The target is the NADH-FMN oxidoreductase RutF, of the flavin reductase (DIM6/NTAB) family, from Bacillota.

Target sequence: MLDITALFKLSYGIYLITAHDGEKHAGCLVNTVFQITAEPVRVAVSVSKQNQTYDFIKAGGTIAVNVVDEQAASPLLGKFGYRTGREIDKFADTKCHQDVHGDMYIDEGVVSQFSCKVVKEVDMDTHVIFICDVVDSNNVCDGKPMTYAYYREVKKLQSSKYAPTYVNPAKH

Starting binder sequence: SNVFARMTPEQRQQVLDRIARLAREQGKDVNPDIMENLAYILKLGGKVVESDKEYFKMLLEQLGVDPADVLGQQ

Here is the predicted structure of the unmutated complex.
């Protein structure tokens, strides 16, 4: 019998991913980014097909990944974790600047960031794993990166229902 | 209707103060991360969309506060 609570022992970061479609920008909070290879530098990013950021990644073929600072202001997390709607501009009240692809690097509340070019997609029905070459990066500050455990247990914030690690409270 | 669009800055602070008081009456610790997110949503005013309203209600429920006790007074 599968006990999904055993998967809660996996360790994740907290990441703010951004993309653009040539006109508008989108972004969301995810915990499902990991490094695949060192040479070339490649990462994987898992994104729900129902997340509006997915559409922007498909249109633009690029992703900026911002590694969230443990000390990030909670409104940054709530804004990118929960606000949805194509008419919303989450970046209007966010200090940010464009990366080499035109995707948003966040200026505050992040410890590092890197620019990704999608080279392969793995379709997992509800989610796609984007396989990316990392083409640019920088460190923003010496802060401690936020973990998913810290997000959930210390800040006591919930996952988006679109996250691959989401657990429906009614089922458990 | 968008009750958030009609609030003055003073009314937003009164709502936040009321939420904190109601949470304490329930014996709950007032989680500052939750309060910061509630304040952010209130400040959006007329820019609030349906997902913001859903999130606001979810945050109130985490504090043990009935949304009707807060939003129904506007």
């Amino acid at each position: 019998m599968l006990d999904i609570t055993a998967l809660f022992k996996l360790s994740y970061g907290i990441y703010l991913i951004t993309a653009h479609d040539g006109e508008k920008h989108a972004g969301c909070l995810v915990n499902t980014v990991f490094q695949i290879t060192a040479e070339p530098v490649r990462v994987a990013v898992s994104v729900s097909k129902q997340n509006q950021t997915y559409d922007f990644i498909k249109a633009g073929g690029t992703i900026a990944v911002n590694v969230v600072d443990e000390q990030a202001a909670s409104p940054l997390l709530g804004k990118f974790g929960y606000r949805t709607g194509r008419e919303i501009d989450k970046f209007a009240d966010t200090k940010c600047h464009q990366d080499v692809h035109g995707d948003m690097y966040i200026d505050e509340g992040v410890v590092s960031q890197f620019s990704c070019k999608v080279v392969k997609e793995v379709d997992m029905d509800t989610h796609v794993i984007f396989i990316c070459d990392v083409v640019d990066s920088n460190n923003v500050c010496d802060g401690k990166p936020m973990t998913y455990a810290y997000y959930r247990e210390v800040k006591k914030l919930q996952s988006s229902k679109y996250a691959p690690t989401y657990v429906n409270p009614a089922k458990h | 209707s968008n009750v958030f669009a009609r609030m003055t800055p003073e009314q937003r602070q009164q709502v936040l103060d009321r939420i904190a008081r109601l949470a304490r009456e329930q014996g709950k610790d007032v989680n500052p991360d939750i309060m910061e997110n509630l304040a952010y949503i209130l400040k959006l005013g007329g820019k609030v969309v349906e997902s913001d309203k859903e999130y606001f209600k979810m945050l109130l429920e985490q504090l043990g506060v009935d949304p009707a006790d807060v939003l129904g007074q506007q």

All structures and binding effects described here are computed predictions, and none has been measured.

## Variant 1

What happens if the starting binder takes N to L at position 37, Y to D at 40 and V to T at 49?

Prediction: The combination is expected to hurt. L37 still touches target S74 but cannot hydrogen-bond to its backbone. D40 keeps target P75 while losing the tyrosine's contacts with K79 and D93. T49 trades target I88 for a hydrogen bond to E87, which binder S51 also turns to, leaving T84. Shrinking the ring at 40 is a plausible cost, though it is not isolated.

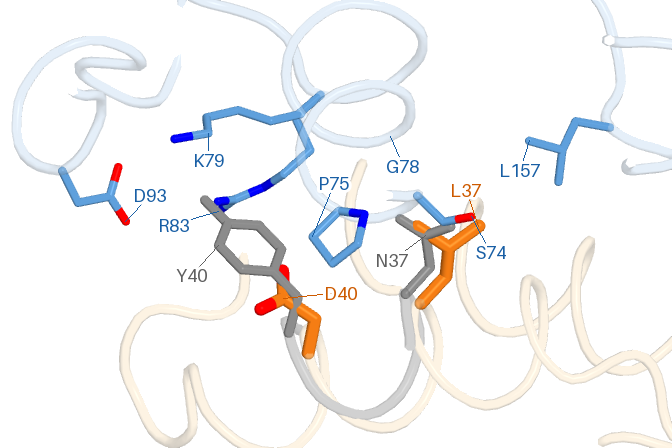
N37L and Y40D near target S74, P75, K79 and D93, with old side chains gray, new ones orange and target residues blue. In every panel, a dashed line is a polar contact in that particular model; the text follows the consensus of the predictions, so the two can differ.

## Variant 2

How does the starting binder fare with L to Y at position 44 and M to W at 58?

Prediction: It comes out far behind, with no reliable binding pose. L44 lay against target R83, and M58 against Y82 and Q158. Either site may lack room for a rigid aromatic ring.

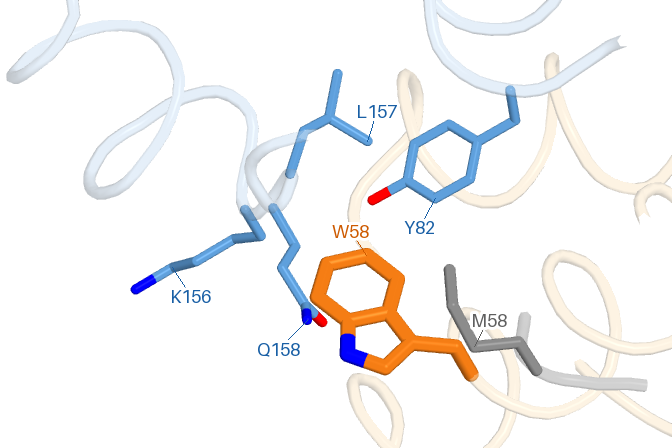
M58W beside target Y82, K156, L157 and Q158.

## Variant 3

What about D to E at position 29, in a binder loop, with N to L at 37?

Prediction: This pair comes out ahead and becomes the best design so far. E29 just grazes target K156, where D29 had no lasting contact. L37 stays on target S74 without the asparagine's hydrogen bond. Binder Y40 gains packing on target R83 but loses its bond to D93, and S51 loses its bond to the T84 backbone. A nonpolar side chain may suit position 37, though the credit could belong to either replacement.

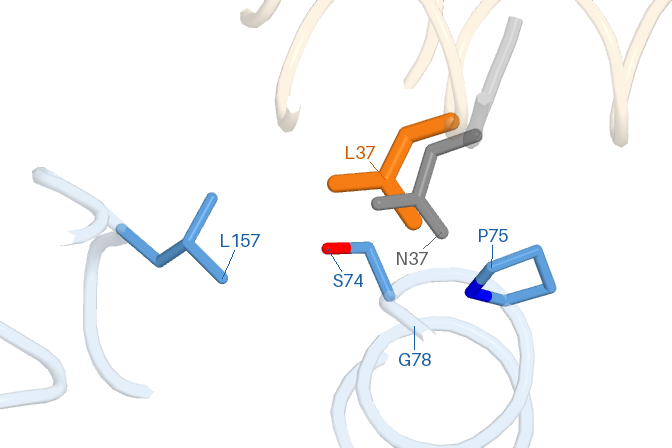
N37L among target S74, P75, G78 and L157.

## Variant 4

Building on variant 3, what follows from E to F at position 29 and I to D at 34?

Prediction: These replacements are expected to hurt badly, and the binder finds no dependable pose. E29 hardly touched the target and I34 had no steady contact, so the interface offers little explanation. A charge at 34 might disturb the packing of the binder's second helix.

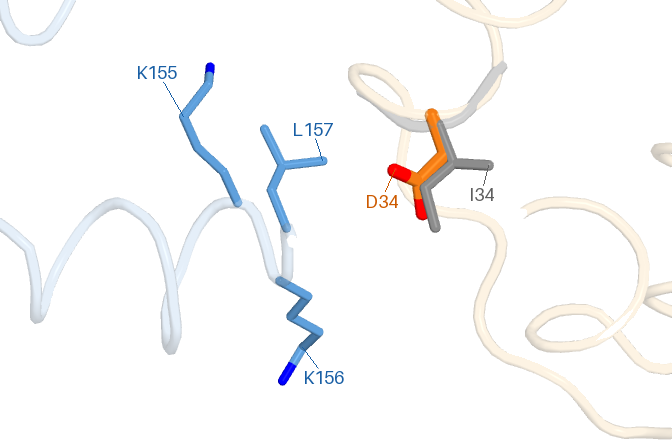
I34D laid onto the earlier design's pose, near target K155, K156 and L157.

## Variant 5

Suppose variant 3 instead receives R to Q at position 12, V to T at 49 and S to T at 51. Where does it land?

Prediction: It lands ahead, and all three replacements carry forward. Position 12, in the first helix, has no steady target contact before or after. T49 leaves target I88 to pack against E87 and hydrogen-bond to it. T51 also bonds to E87 and rests on T84, which the serine only brushed.

Binder Y40 gains a hydrogen bond to target R83 and leaves K79, while binder K47 loses its backbone bond to R83. Threonine offers a hydroxyl for a carboxylate and a methyl for packing, which may explain the gain.

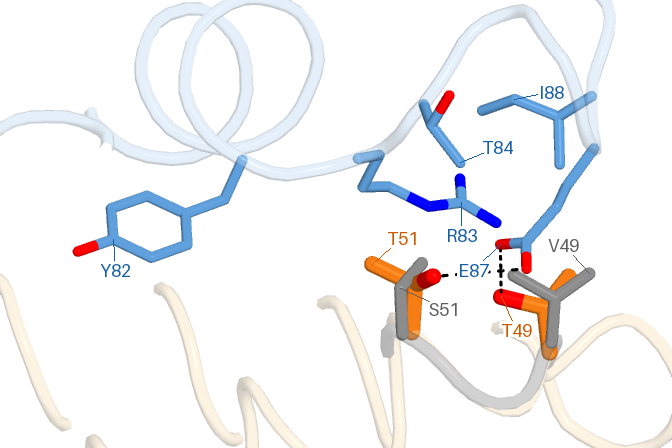
V49T and S51T beside target Y82, R83, T84, E87 and I88.

## Variant 6

With variant 5 as the best design so far, what do L to M at position 37 and Y to Q at 40 do?

Prediction: They put the design far behind, without a credible pose. L37 sat on target S74, while Y40 packed on P75 and R83 and hydrogen-bonded to the latter. Glutamine can form hydrogen bonds too, but it lacks the broad ring, which may be the greater loss.

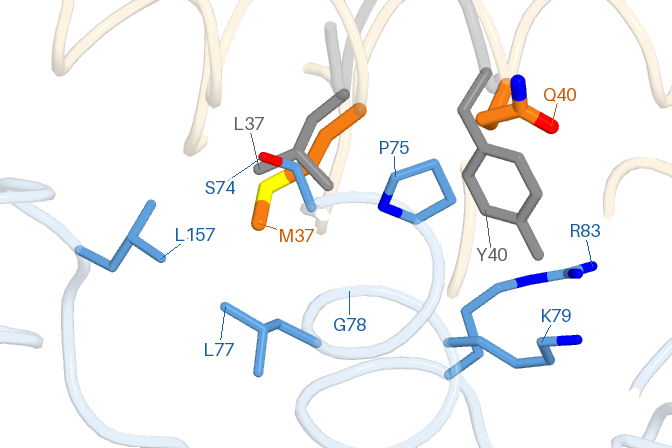
L37M and Y40Q near target S74, P75, K79 and R83.

## Variant 7

How do L to S at position 37 and Y to I at 55 compare with variant 5?

Prediction: A large setback is expected, and no pose can be trusted. Serine offers less surface than leucine to target S74. Y55, in the third helix, lay over target G78 and Y82. Glycine leaves room for a flat ring to approach, and branched isoleucine probably fills that space poorly.

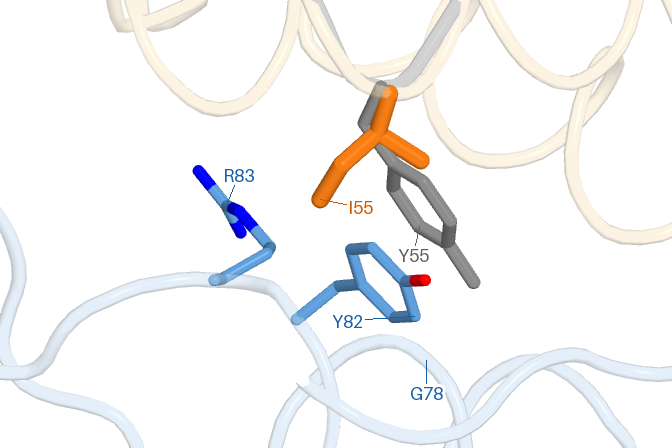
Y55I laid onto the earlier design's pose, by target G78, Y82 and R83.

## Variant 8

What is the effect of Y to I at position 40 with M to F at 58?

Prediction: The pair comes out well behind variant 5, again with no settled pose. Isoleucine has neither the ring nor the hydroxyl that Y40 presented to target P75 and R83. Phenylalanine may fit against target Y82 and Q158 less readily than flexible methionine. Either could be responsible.

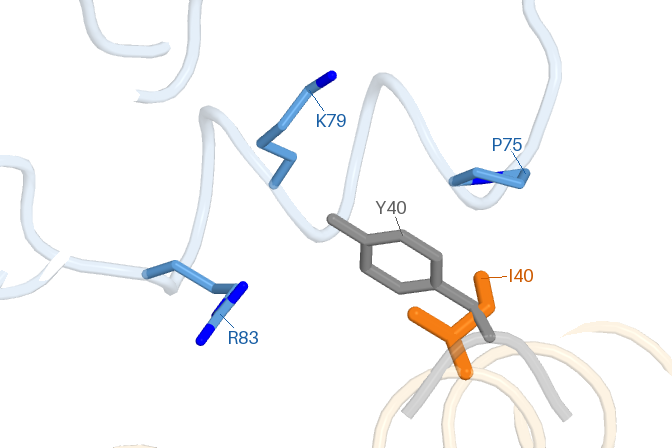
Y40I near target P75, K79 and R83.

## Variant 9

What if variant 5 takes E to D at position 36 and Y to F at 40?

Prediction: This is expected to hurt a great deal. The shorter D36 scarcely reaches target S74 and P75, where E36 packed. F40 still lies on P75 and R83 but cannot hydrogen-bond, and binder T51 slips off target T84. Length at 36 and the hydroxyl at 40 may both matter.

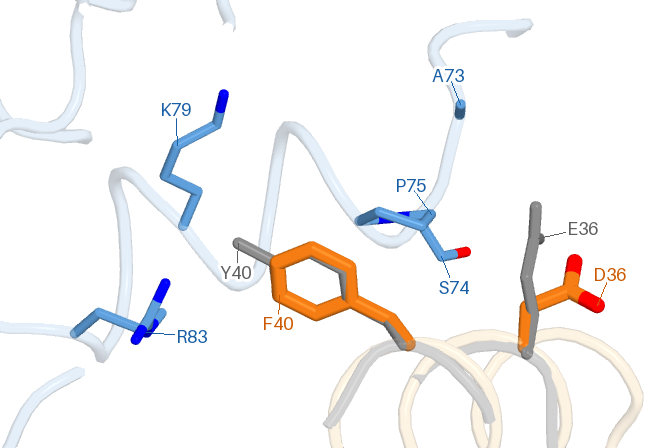
Y40F and E36D beside target S74, P75 and R83.

## Variant 10

Where do D to E at position 33, E to H at 50 and Y to F at 55 leave the design?

Prediction: Behind variant 5. Like the aspartate, E33 hydrogen-bonds to target S74 and forms a salt bridge with K155. F55 retains the packing on target G78 and Y82, and H50 adds a faint touch on E87. These nearly unchanged contacts do not explain the decline.

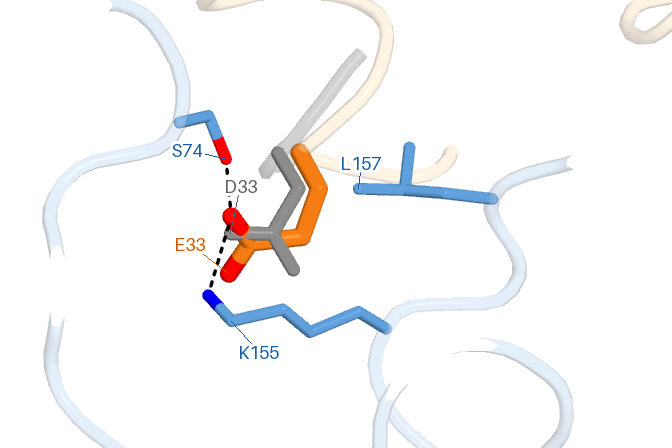
D33E with target S74, K155 and L157.

## Variant 11

How does D to E at position 33 fare alongside E to K at 36?

Prediction: This variant also comes out behind variant 5. E33 again preserves its contacts, but K36 only skims target S74 and P75. The weaker packing or the reversed charge could be the cost, although E33 appears in both this variant and the last and may contribute.

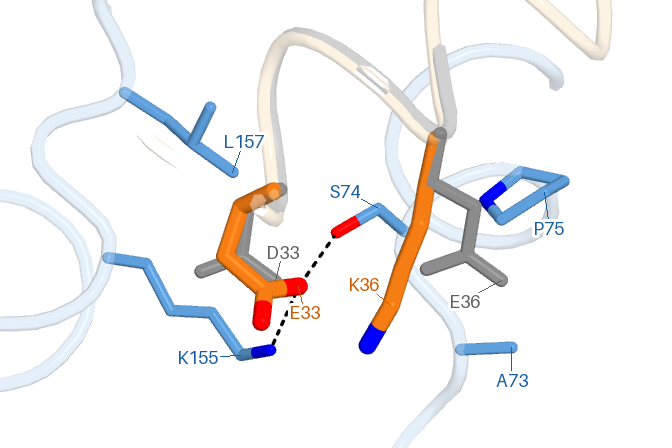
D33E and E36K near target S74, P75 and K155.

## Variant 12

What comes of E to K at position 50 and L to A at 60, both in the binder's third helix?

Prediction: The pair is expected to help, and it succeeds variant 5 as the best design so far. K50 lightly touches target E87, where E50 had no steady contact. Position 60 stays out of steady contact, and binder L37 gains packing on target L157.

Binder D52 now sits near the like charge of E87. Switching position 50 from negative to positive may ease repulsion there, though A60 could also act indirectly.

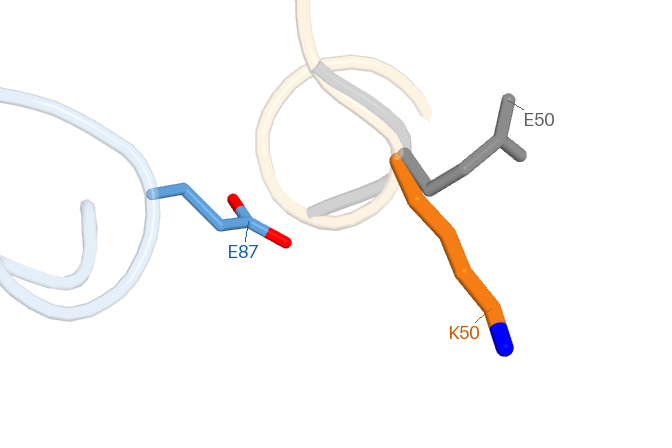
E50K next to target E87.

## Variant 13

Starting from variant 12, what do L to M at position 37, Y to F at 40 and K to F at 50 bring?

Prediction: They leave it far behind. M37 spreads beyond target S74 and L157 to P75, G78 and Y82, but F40 loses R83 altogether. F50 still grazes target E87, now without a complementary charge.

Binder L44 comes off R83 and T51 off T84. Binder N31 shifts its hydrogen bond from the backbone of target K155 to that of V154, while D33 and Y55 gain bonds to S74 and L157. The new contacts apparently cannot offset a loosened hold around R83.

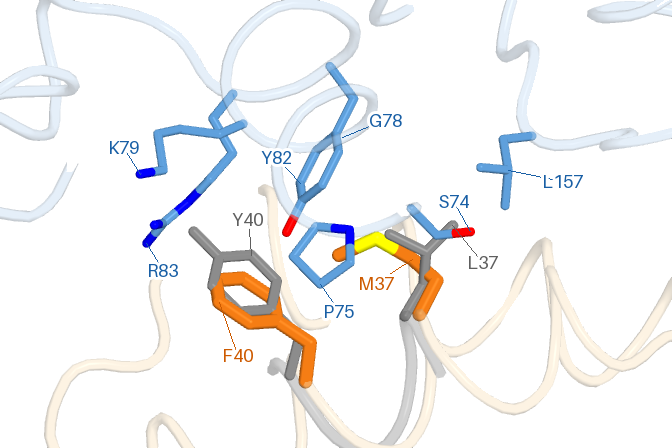
L37M and Y40F among target S74, P75, Y82, R83 and L157.

## Variant 14

How does variant 12 respond to E to R at position 29, L to K at 37 and L to K at 44?

Prediction: The expected harm is large, with no convincing pose. E29 was near target K156, L37 on S74 and L157, and L44 on R83. The replacements remove two leucines and bring positive charge toward an already positive surface, so repulsion and lost packing are both plausible.

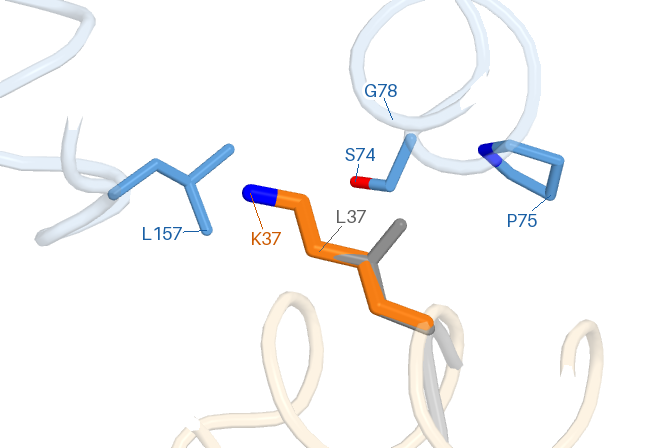
L37K laid onto the earlier design's pose, near target S74, P75, G78 and L157.

## Variant 15

What happens with Y to E at position 40 and Y to F at 55?

Prediction: The design falls far behind variant 12 and has no reliable pose. Glutamate could in principle pair with target R83, but it gives up the ring that also covered P75. F55 kept its packing on G78 and Y82 in variant 10, so suspicion falls mainly on position 40.

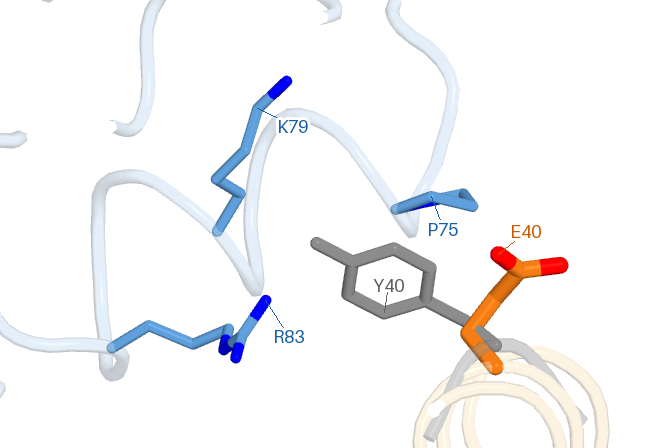
Y40E beside target P75, K79 and R83.

## Variant 16

What about E to N at position 29, E to D at 36 and Q to M at 62?

Prediction: Together they are expected to hurt relative to variant 12. N29 loses the slight touch on target K156, and D36 again pulls back from S74 and P75. M62 packs on target Q158 but gives up the glutamine's hydrogen bond to the K156 backbone. Binder L37 also leaves target L157, and T51 leaves Y82, so several small losses may add up.

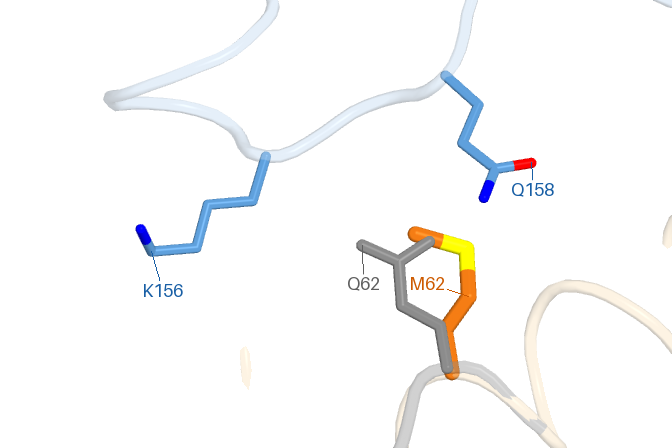
Q62M near target K156 and Q158.

## What this target wants

Variant 12 is the best design overall, far ahead of the start in the prediction and with a confidently modelled interface. It carries R12Q, D29E, N37L, V49T, E50K, S51T and L60A.

Final binder sequence: SNVFARMTPEQQQQVLDRIARLAREQGKEVNPDIMELLAYILKLGGKVTKTDKEYFKMLAEQLGVDPADVLGQQ

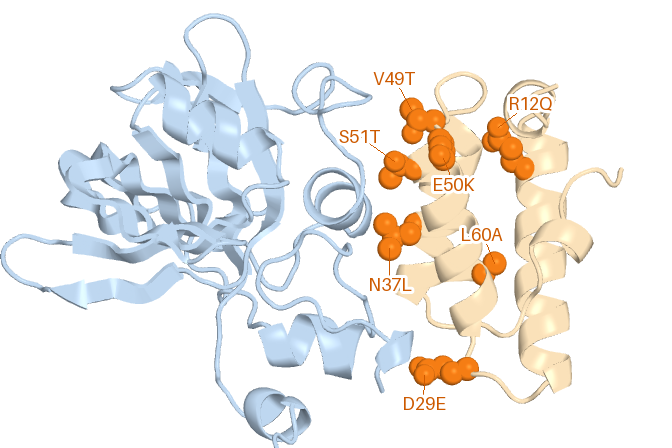
The final complex, with the target pale blue, the binder pale orange and side chains that differ from the start as orange spheres.

In the binder's second helix, the predictions favor aspartate at 33 for target S74 and K155, glutamate at 36 along S74 and P75, and leucine at 37 against S74 and L157. Tyrosine at 40 spans target P75 and R83, and every variant that replaced it fell behind. Binder L44 and D52 also engage R83, by packing and a salt bridge.

Around target E87, the predictions favor threonines at binder positions 49 and 51, with lysine at 50. Binder Y55 supplies a flat ring for target G78 and Y82, and M58 a flexible chain for Y82 and Q158. The amides of binder N31 and Q62 bond to the target backbone at K155 and K156.

The predictions argue against aromatic rings at binder positions 44 and 58, shortening or reversing the charge at 36, a charge at 34, and added positive charge facing target R83 and K156. Because replacements always came in groups, each of these preferences is an inference.